Engineer: Charged side chains give up water reluctantly, while nonpolar ones prefer to be buried. How does a nanobody handle a site that mixes the two, on a YraN family protein from Slackia?

The target: MCNNSLFEKAVKASARFLERRGYEVAEQNWSPEGSDESVPLIAYDDDTLVFIDVKVRNGAEGFAPEAETDREAMEVLAAKYLAETDVDPDFRVRFDIISMMVIAESRALLRHHINAFSEAA

The starting nanobody: EVQLVESGGGLVQPGGSLRLSCAASDYAASIDVWGWYRQAPGKGREFVAAISWSDRTSYADSVKGRFTISRDNSKNTVYLQMNSLRAEDTAVYYCAAIDFGSRFTAYWGQGTQVTVSS

Analyst: Every structure and outcome here is computed, with binding judged from models of the complex rather than measured. Numbering runs sequentially along each chain, with no antibody scheme. The starting nanobody, our first baseline, has no reliable pose.

Engineer: What about D32H/V33Q in CDR1 with S58L in CDR2?

Analyst: D32H/V33Q/S58L is predicted to be deleterious. Neither mutant nor baseline docks convincingly, so the comparison is uncertain and no contact explains it.

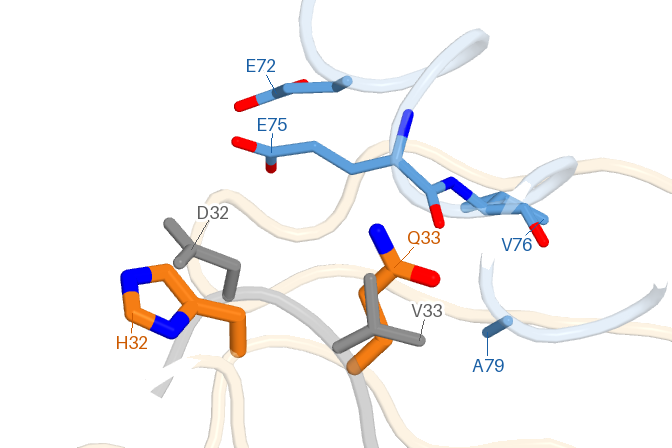
V33Q and D32H near target Glu72, Glu75, Val76 and Ala79, with old side chains gray, new ones orange and target residues blue. Only one of the repeated predictions is pictured each time, with dashes for its possible hydrogen bonds; the description keeps to bonds found in a majority of the models.

Engineer: And D32K alone?

Analyst: D32K is predicted to be beneficial and becomes the baseline. A pose emerges, although Lys32 makes no consistent contact. Removing a negative charge may ease the approach to an acidic surface.

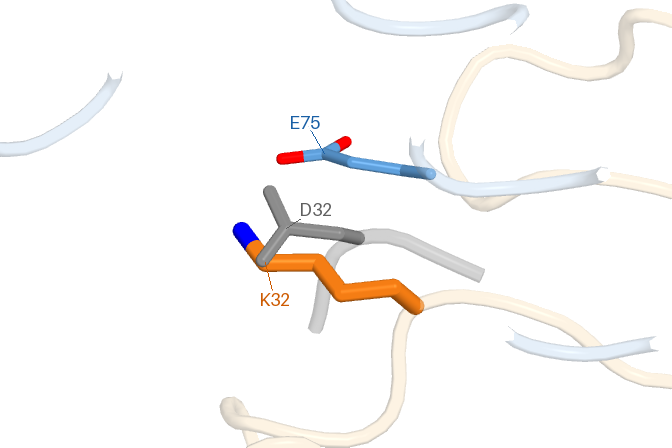
D32K with target Glu75.

Engineer: What does S58A do in CDR2?

Analyst: It is computed to be unfavorable. Ser58 hydrogen-bonds to target Lys80, whereas alanine only grazes target Val76. Losing the hydroxyl is the likely cost.

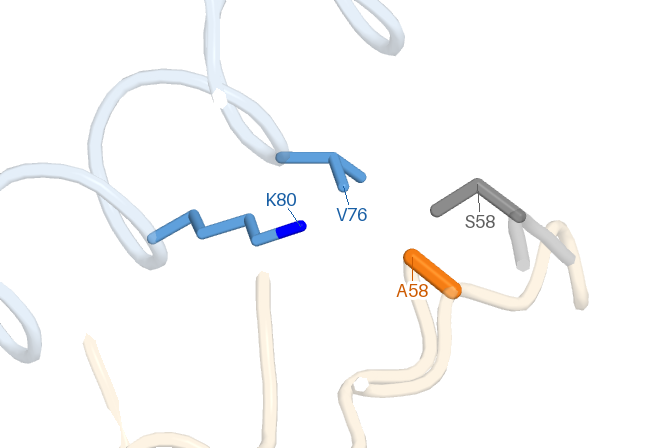
S58A with target Val76 and Lys80.

Engineer: Suppose S58D joins I98L/R103L in CDR3?

Analyst: The prediction for S58D/I98L/R103L is deleterious. Asp58 forms a salt bridge with target Lys80, and Leu98 keeps the contact with target Ala79. But Leu103 loses arginine's hydrogen bond to the target's Asp90 backbone, and packing on its Ala78, Ala83 and Pro89 slips elsewhere. A new salt bridge does not guarantee a better interface.

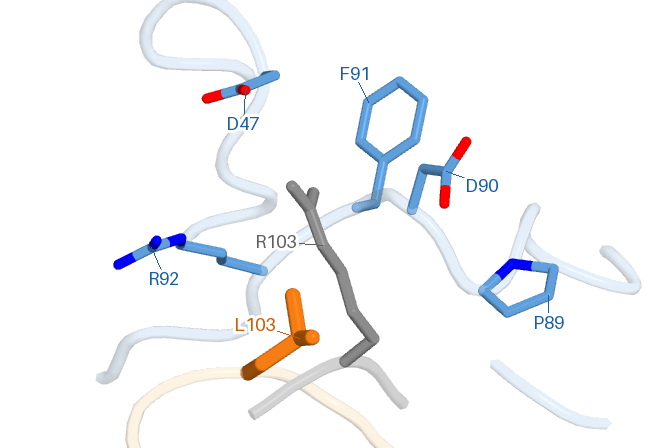
R103L with target Pro89, Asp90, Phe91 and Arg92.

Engineer: How about W53R/S54G/R56S in CDR2, plus F104S in CDR3?

Analyst: This mutant is computed to be favorable, and all four mutations carry forward. CDR2 gives up Ser54's hydrogen bond to target Glu72 and Arg56's salt bridges to target Asp70 and Glu72, while Arg53 finds no stable partner. Ser104 trades broad aromatic packing for hydrogen bonds to the target backbone at Pro89 and Phe91. Those may compensate, but no mutation can be credited separately.

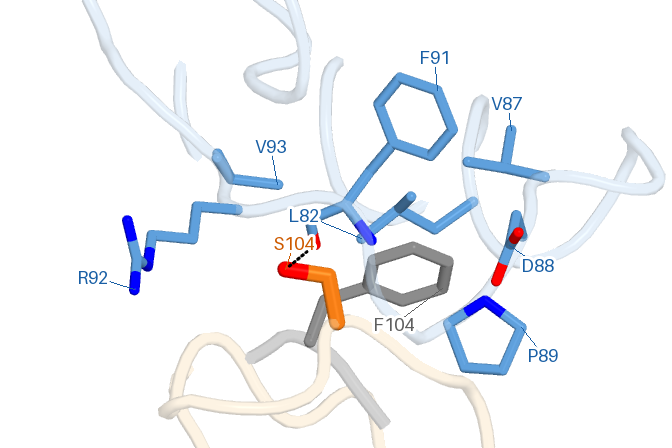
F104S with target Leu82, Pro89, Phe91 and Val93.

Engineer: What follows from S56R with F100M/T105K in CDR3?

Analyst: S56R/F100M/T105K is predicted to be beneficial, giving a new baseline. The pose shifts, and Arg56 pairs with target Glu37 and Asp70. Met100 lies on the target strand at Val93 and Phe95, without phenylalanine's helix contacts. Lys105, where threonine hardly reached, bonds to the target's Pro89 backbone and pairs with its Asp90. Charge complementarity plausibly contributes.

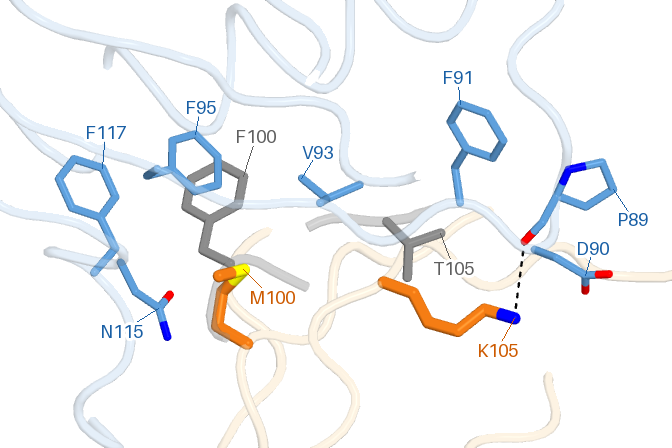
F100M and T105K with target Pro89, Asp90, Val93 and Phe95, the old binder overlaid on the new pose.

Engineer: And K32M/S52K/R103E, one in each CDR?

Analyst: That is computed to be strongly unfavorable, with no credible pose. In the baseline, Lys32 rests on target Glu75 and Ser52 hydrogen-bonds to target Glu72. Lysine may be too long for position 52, though the other mutations could also be responsible.

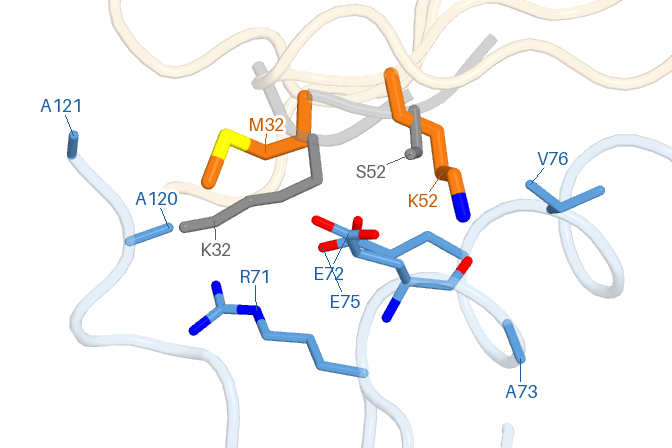
S52K and K32M with target Arg71, Glu72 and Glu75.

Engineer: What if S104F restores the ring?

Analyst: S104F is predicted to be deleterious. Phe104 packs widely, including on target Leu82 and Pro89, but the pose moves and its backbone bond switches from target Val93 to Phe91. Framework Tyr37 also loses its bond to the target's Ala79 backbone. The extra packing apparently does not repay that rearrangement.

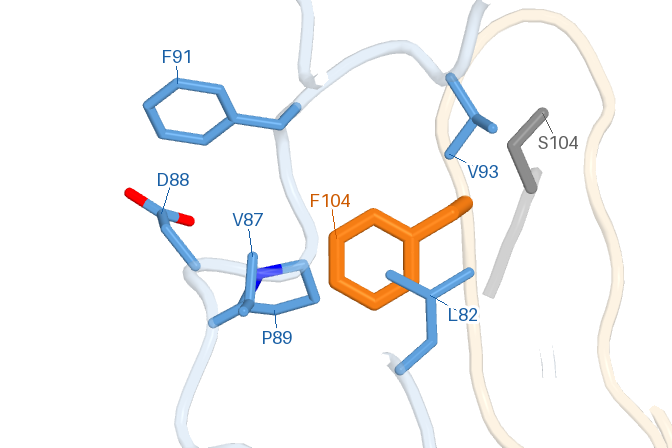
S104F with target Leu82, Pro89, Phe91 and Val93, the old binder overlaid on the new pose.

Engineer: How does V33R fare in CDR1?

Analyst: V33R is predicted to be severely deleterious, and the model no longer settles on a pose. Val33 sits against Glu75 and Val76 on the target helix. Arginine might look suited to that glutamate, but the space probably needs something compact.

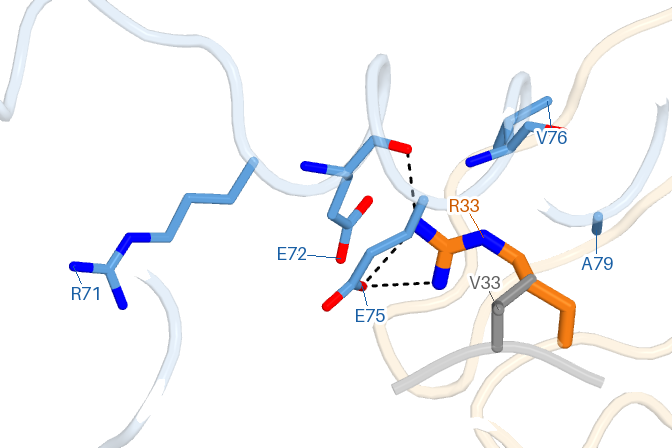
V33R with target Glu72, Glu75, Val76 and Ala79.

Engineer: What about K32N/S52T/S104F?

Analyst: The combination is computed to be favorable and becomes the baseline. Asn32 adds a hydrogen bond to target Glu75, and Thr52 keeps serine's bond to target Glu72. This time Phe104 preserves the backbone bond with target Val93 and packs on the target's Arg92, Asn115 and Ser118. Nanobody Arg53 now pairs with target Glu119, and Arg56 swaps target Glu37 for Glu72. Since S104F alone was unfavorable, its effect seems to depend on context.

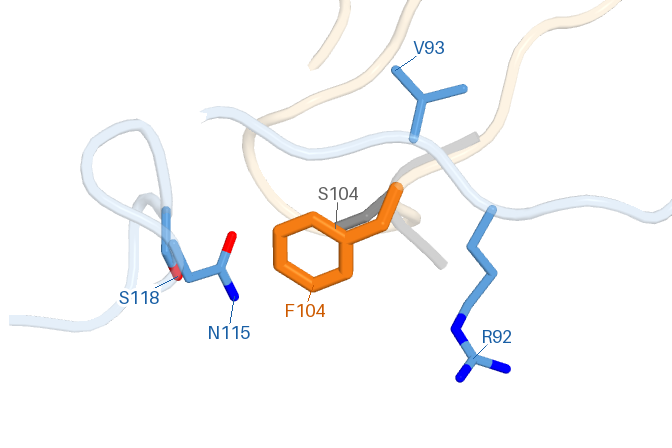
S104F with target Arg92, Val93, Asn115 and Ser118.

Engineer: And N32Y on that baseline?

Analyst: N32Y is computed to be highly unfavorable. Tyrosine still touches target Glu75 but loses the hydrogen bond, and nanobody Arg56 loses its salt bridge to target Glu72. A short amide seems to fit here better than a ring.

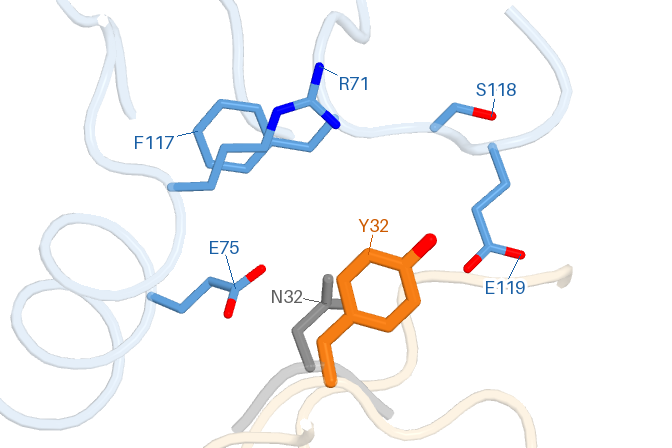
N32Y with target Arg71, Glu75 and Phe117.

Engineer: What of N32F with D99E/S102W in CDR3?

Analyst: A strongly deleterious effect is predicted. Phe32 packs on target Glu75 and Phe95 without a hydrogen bond, and neither Glu99 nor Trp102 finds a lasting partner. Nanobody Val33 and Ile98 both lose target Ala79. This echoes N32Y, though the mutations are not separated.

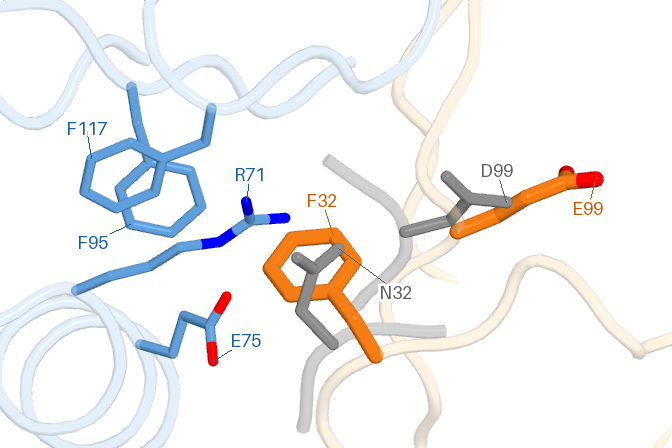
N32F and D99E with target Arg71, Glu75, Phe95 and Phe117.

Engineer: How does M100F/S102D/F104S change CDR3?

Analyst: It is predicted to be neutral, so the baseline stays. Phe100 extends methionine's packing to target Phe51, Ala78 and Phe95, while Asp102 only skims target Ser118. Ser104 loses the ring's contacts but keeps the backbone bond with target Val93. Gains and losses may cancel.

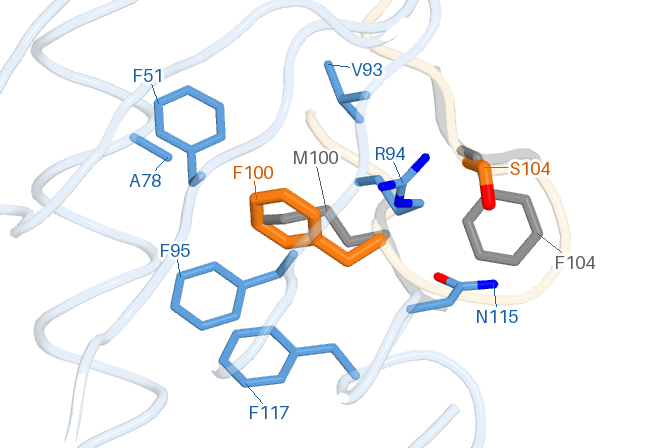
M100F and F104S with target Phe51, Ala78, Val93 and Phe95.

Engineer: And R56D/F104V/A106L, across CDR2 and CDR3?

Analyst: That mutant is computed to be markedly unfavorable. Asp56 puts a negative charge beside target Asp70 and Glu72, where arginine made salt bridges, so repulsion is likely. The pose shifts, Val104's backbone bonds to target Phe91 instead of Val93, and Asn32 leaves target Glu75. Leu106, like alanine, makes only glancing contact.

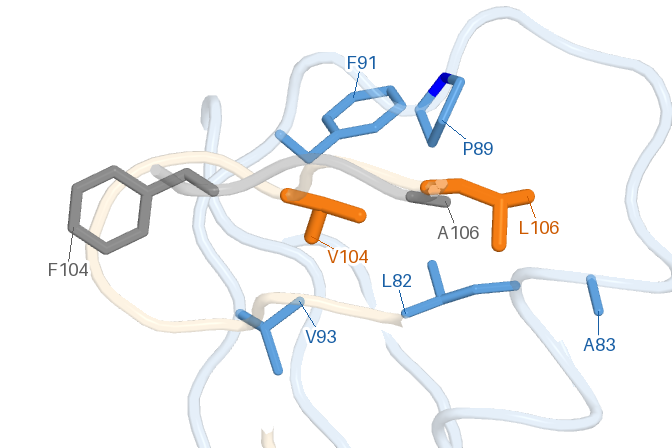
F104V and A106L with target Leu82, Pro89, Phe91 and Val93, the old binder overlaid on the new pose.

Engineer: What happens with I98D/G101N/F104R, all in CDR3?

Analyst: It is predicted to be very deleterious. Ile98 covers target Ala78, Ala79, Leu82 and Val93, a nonpolar patch that aspartate scarcely touches and probably suits poorly. The pose changes, and Asn101 and Arg104 lack their predecessors' backbone bonds to target Glu119 and Val93.

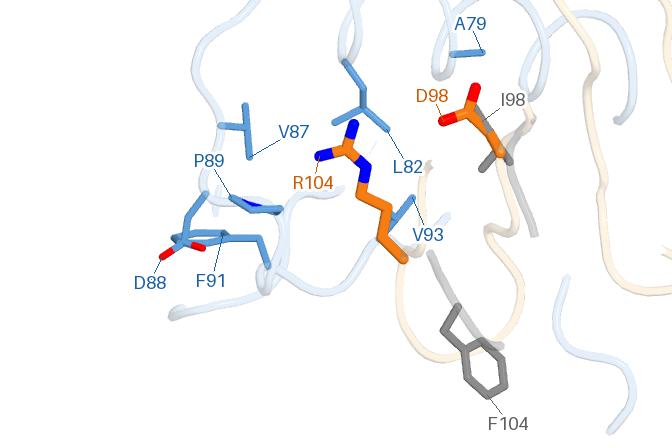
F104R and I98D with target Ala79, Leu82 and Val93, the old binder overlaid on the new pose.

Engineer: And T52A/D55N/R56Y/S58E in CDR2?

Analyst: Together they are computed to be strongly unfavorable. Ala52 loses the hydrogen bond to target Glu72, Asn55 has no regular contact, and Tyr56 packs on the helix without arginine's salt bridges. In the shifted pose, Glu58 pairs with target Lys80 but also approaches target Glu37. The loop seems to lose its match to the acidic patch.

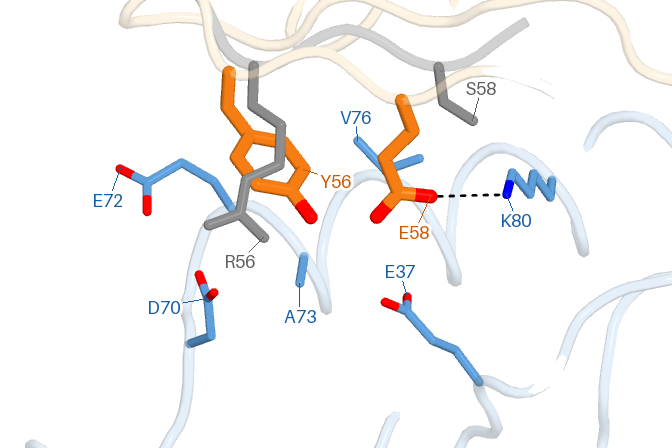
R56Y and S58E with target Glu37, Asp70, Glu72 and Lys80.

Engineer: What about R53Y/G54M/R56D in the same loop?

Analyst: The predicted effect is heavily deleterious. Tyr53 exchanges the salt bridge with target Glu119 for packing on target Ala121. Met54 loses glycine's backbone bond to target Glu72, and Asp56 faces that same carboxylate. Packing appears a poor substitute for these polar contacts.

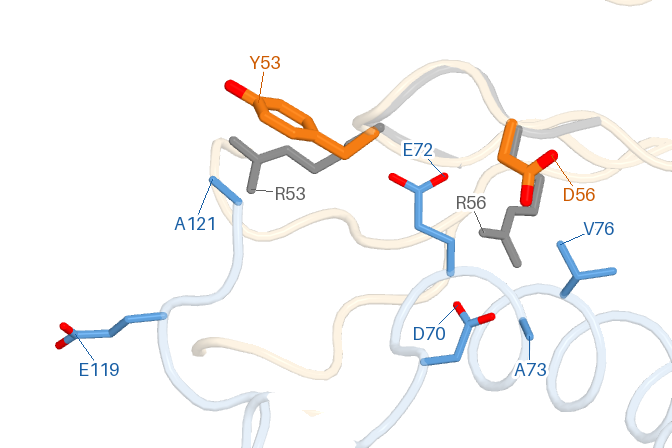
R56D and R53Y with target Asp70, Glu72, Glu119 and Ala121.

Engineer: And T52L/I98R/F104D?

Analyst: It is computed to be deeply unfavorable, leaving no trustworthy pose. Leucine cannot supply Thr52's hydroxyl to target Glu72, and charges replace the nonpolar side chains of Ile98 and Phe104. Any of these could contribute.

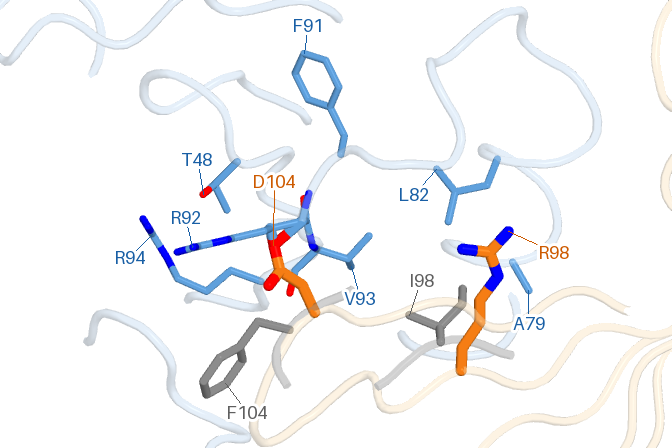
F104D and I98R with target Ala79, Leu82, Arg92 and Val93.

Engineer: Which design is best overall?

Analyst: The baseline reached with K32N/S52T/S104F. Relative to the start it carries D32N/S52T/W53R/S54G/F100M/T105K, and it is predicted to bind far better, with a confidently modelled interface.

Its sequence: EVQLVESGGGLVQPGGSLRLSCAASDYAASINVWGWYRQAPGKGREFVAAITRGDRTSYADSVKGRFTISRDNSKNTVYLQMNSLRAEDTAVYYCAAIDMGSRFKAYWGQGTQVTVSS

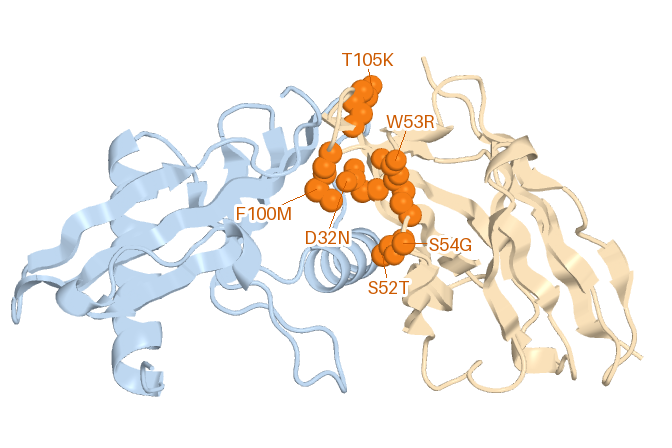
The final complex, with the target pale blue, the binder pale orange and side chains that differ from the start as orange spheres.

Engineer: So what does this target want from a binder?

Analyst: At the acidic end of its helix, the predictions favor compact hydrogen-bonding side chains: Asn32 for target Glu75 and Thr52 for target Glu72. Gly54 adds a backbone bond to that Glu72, while Arg56 pairs with target Asp70 and Glu72, and Arg53 with target Glu119. Farther along, Ser58 offers a hydroxyl to target Lys80.

The nonpolar patch around target Ala79, Leu82 and Val93 is best met by Val33 and Ile98, supported by framework Tyr37 and Trp108. Methionine or phenylalanine at 100 covers the target strand. At 104, keeping the backbone bond to target Val93 seems to matter more than having a ring.

The predictions disfavor rings at 32, arginine at 33 and alanine at 58. Less certainly, because they came with other mutations, they also disfavor large side chains at 52, an acid at 56 and any charge at 98.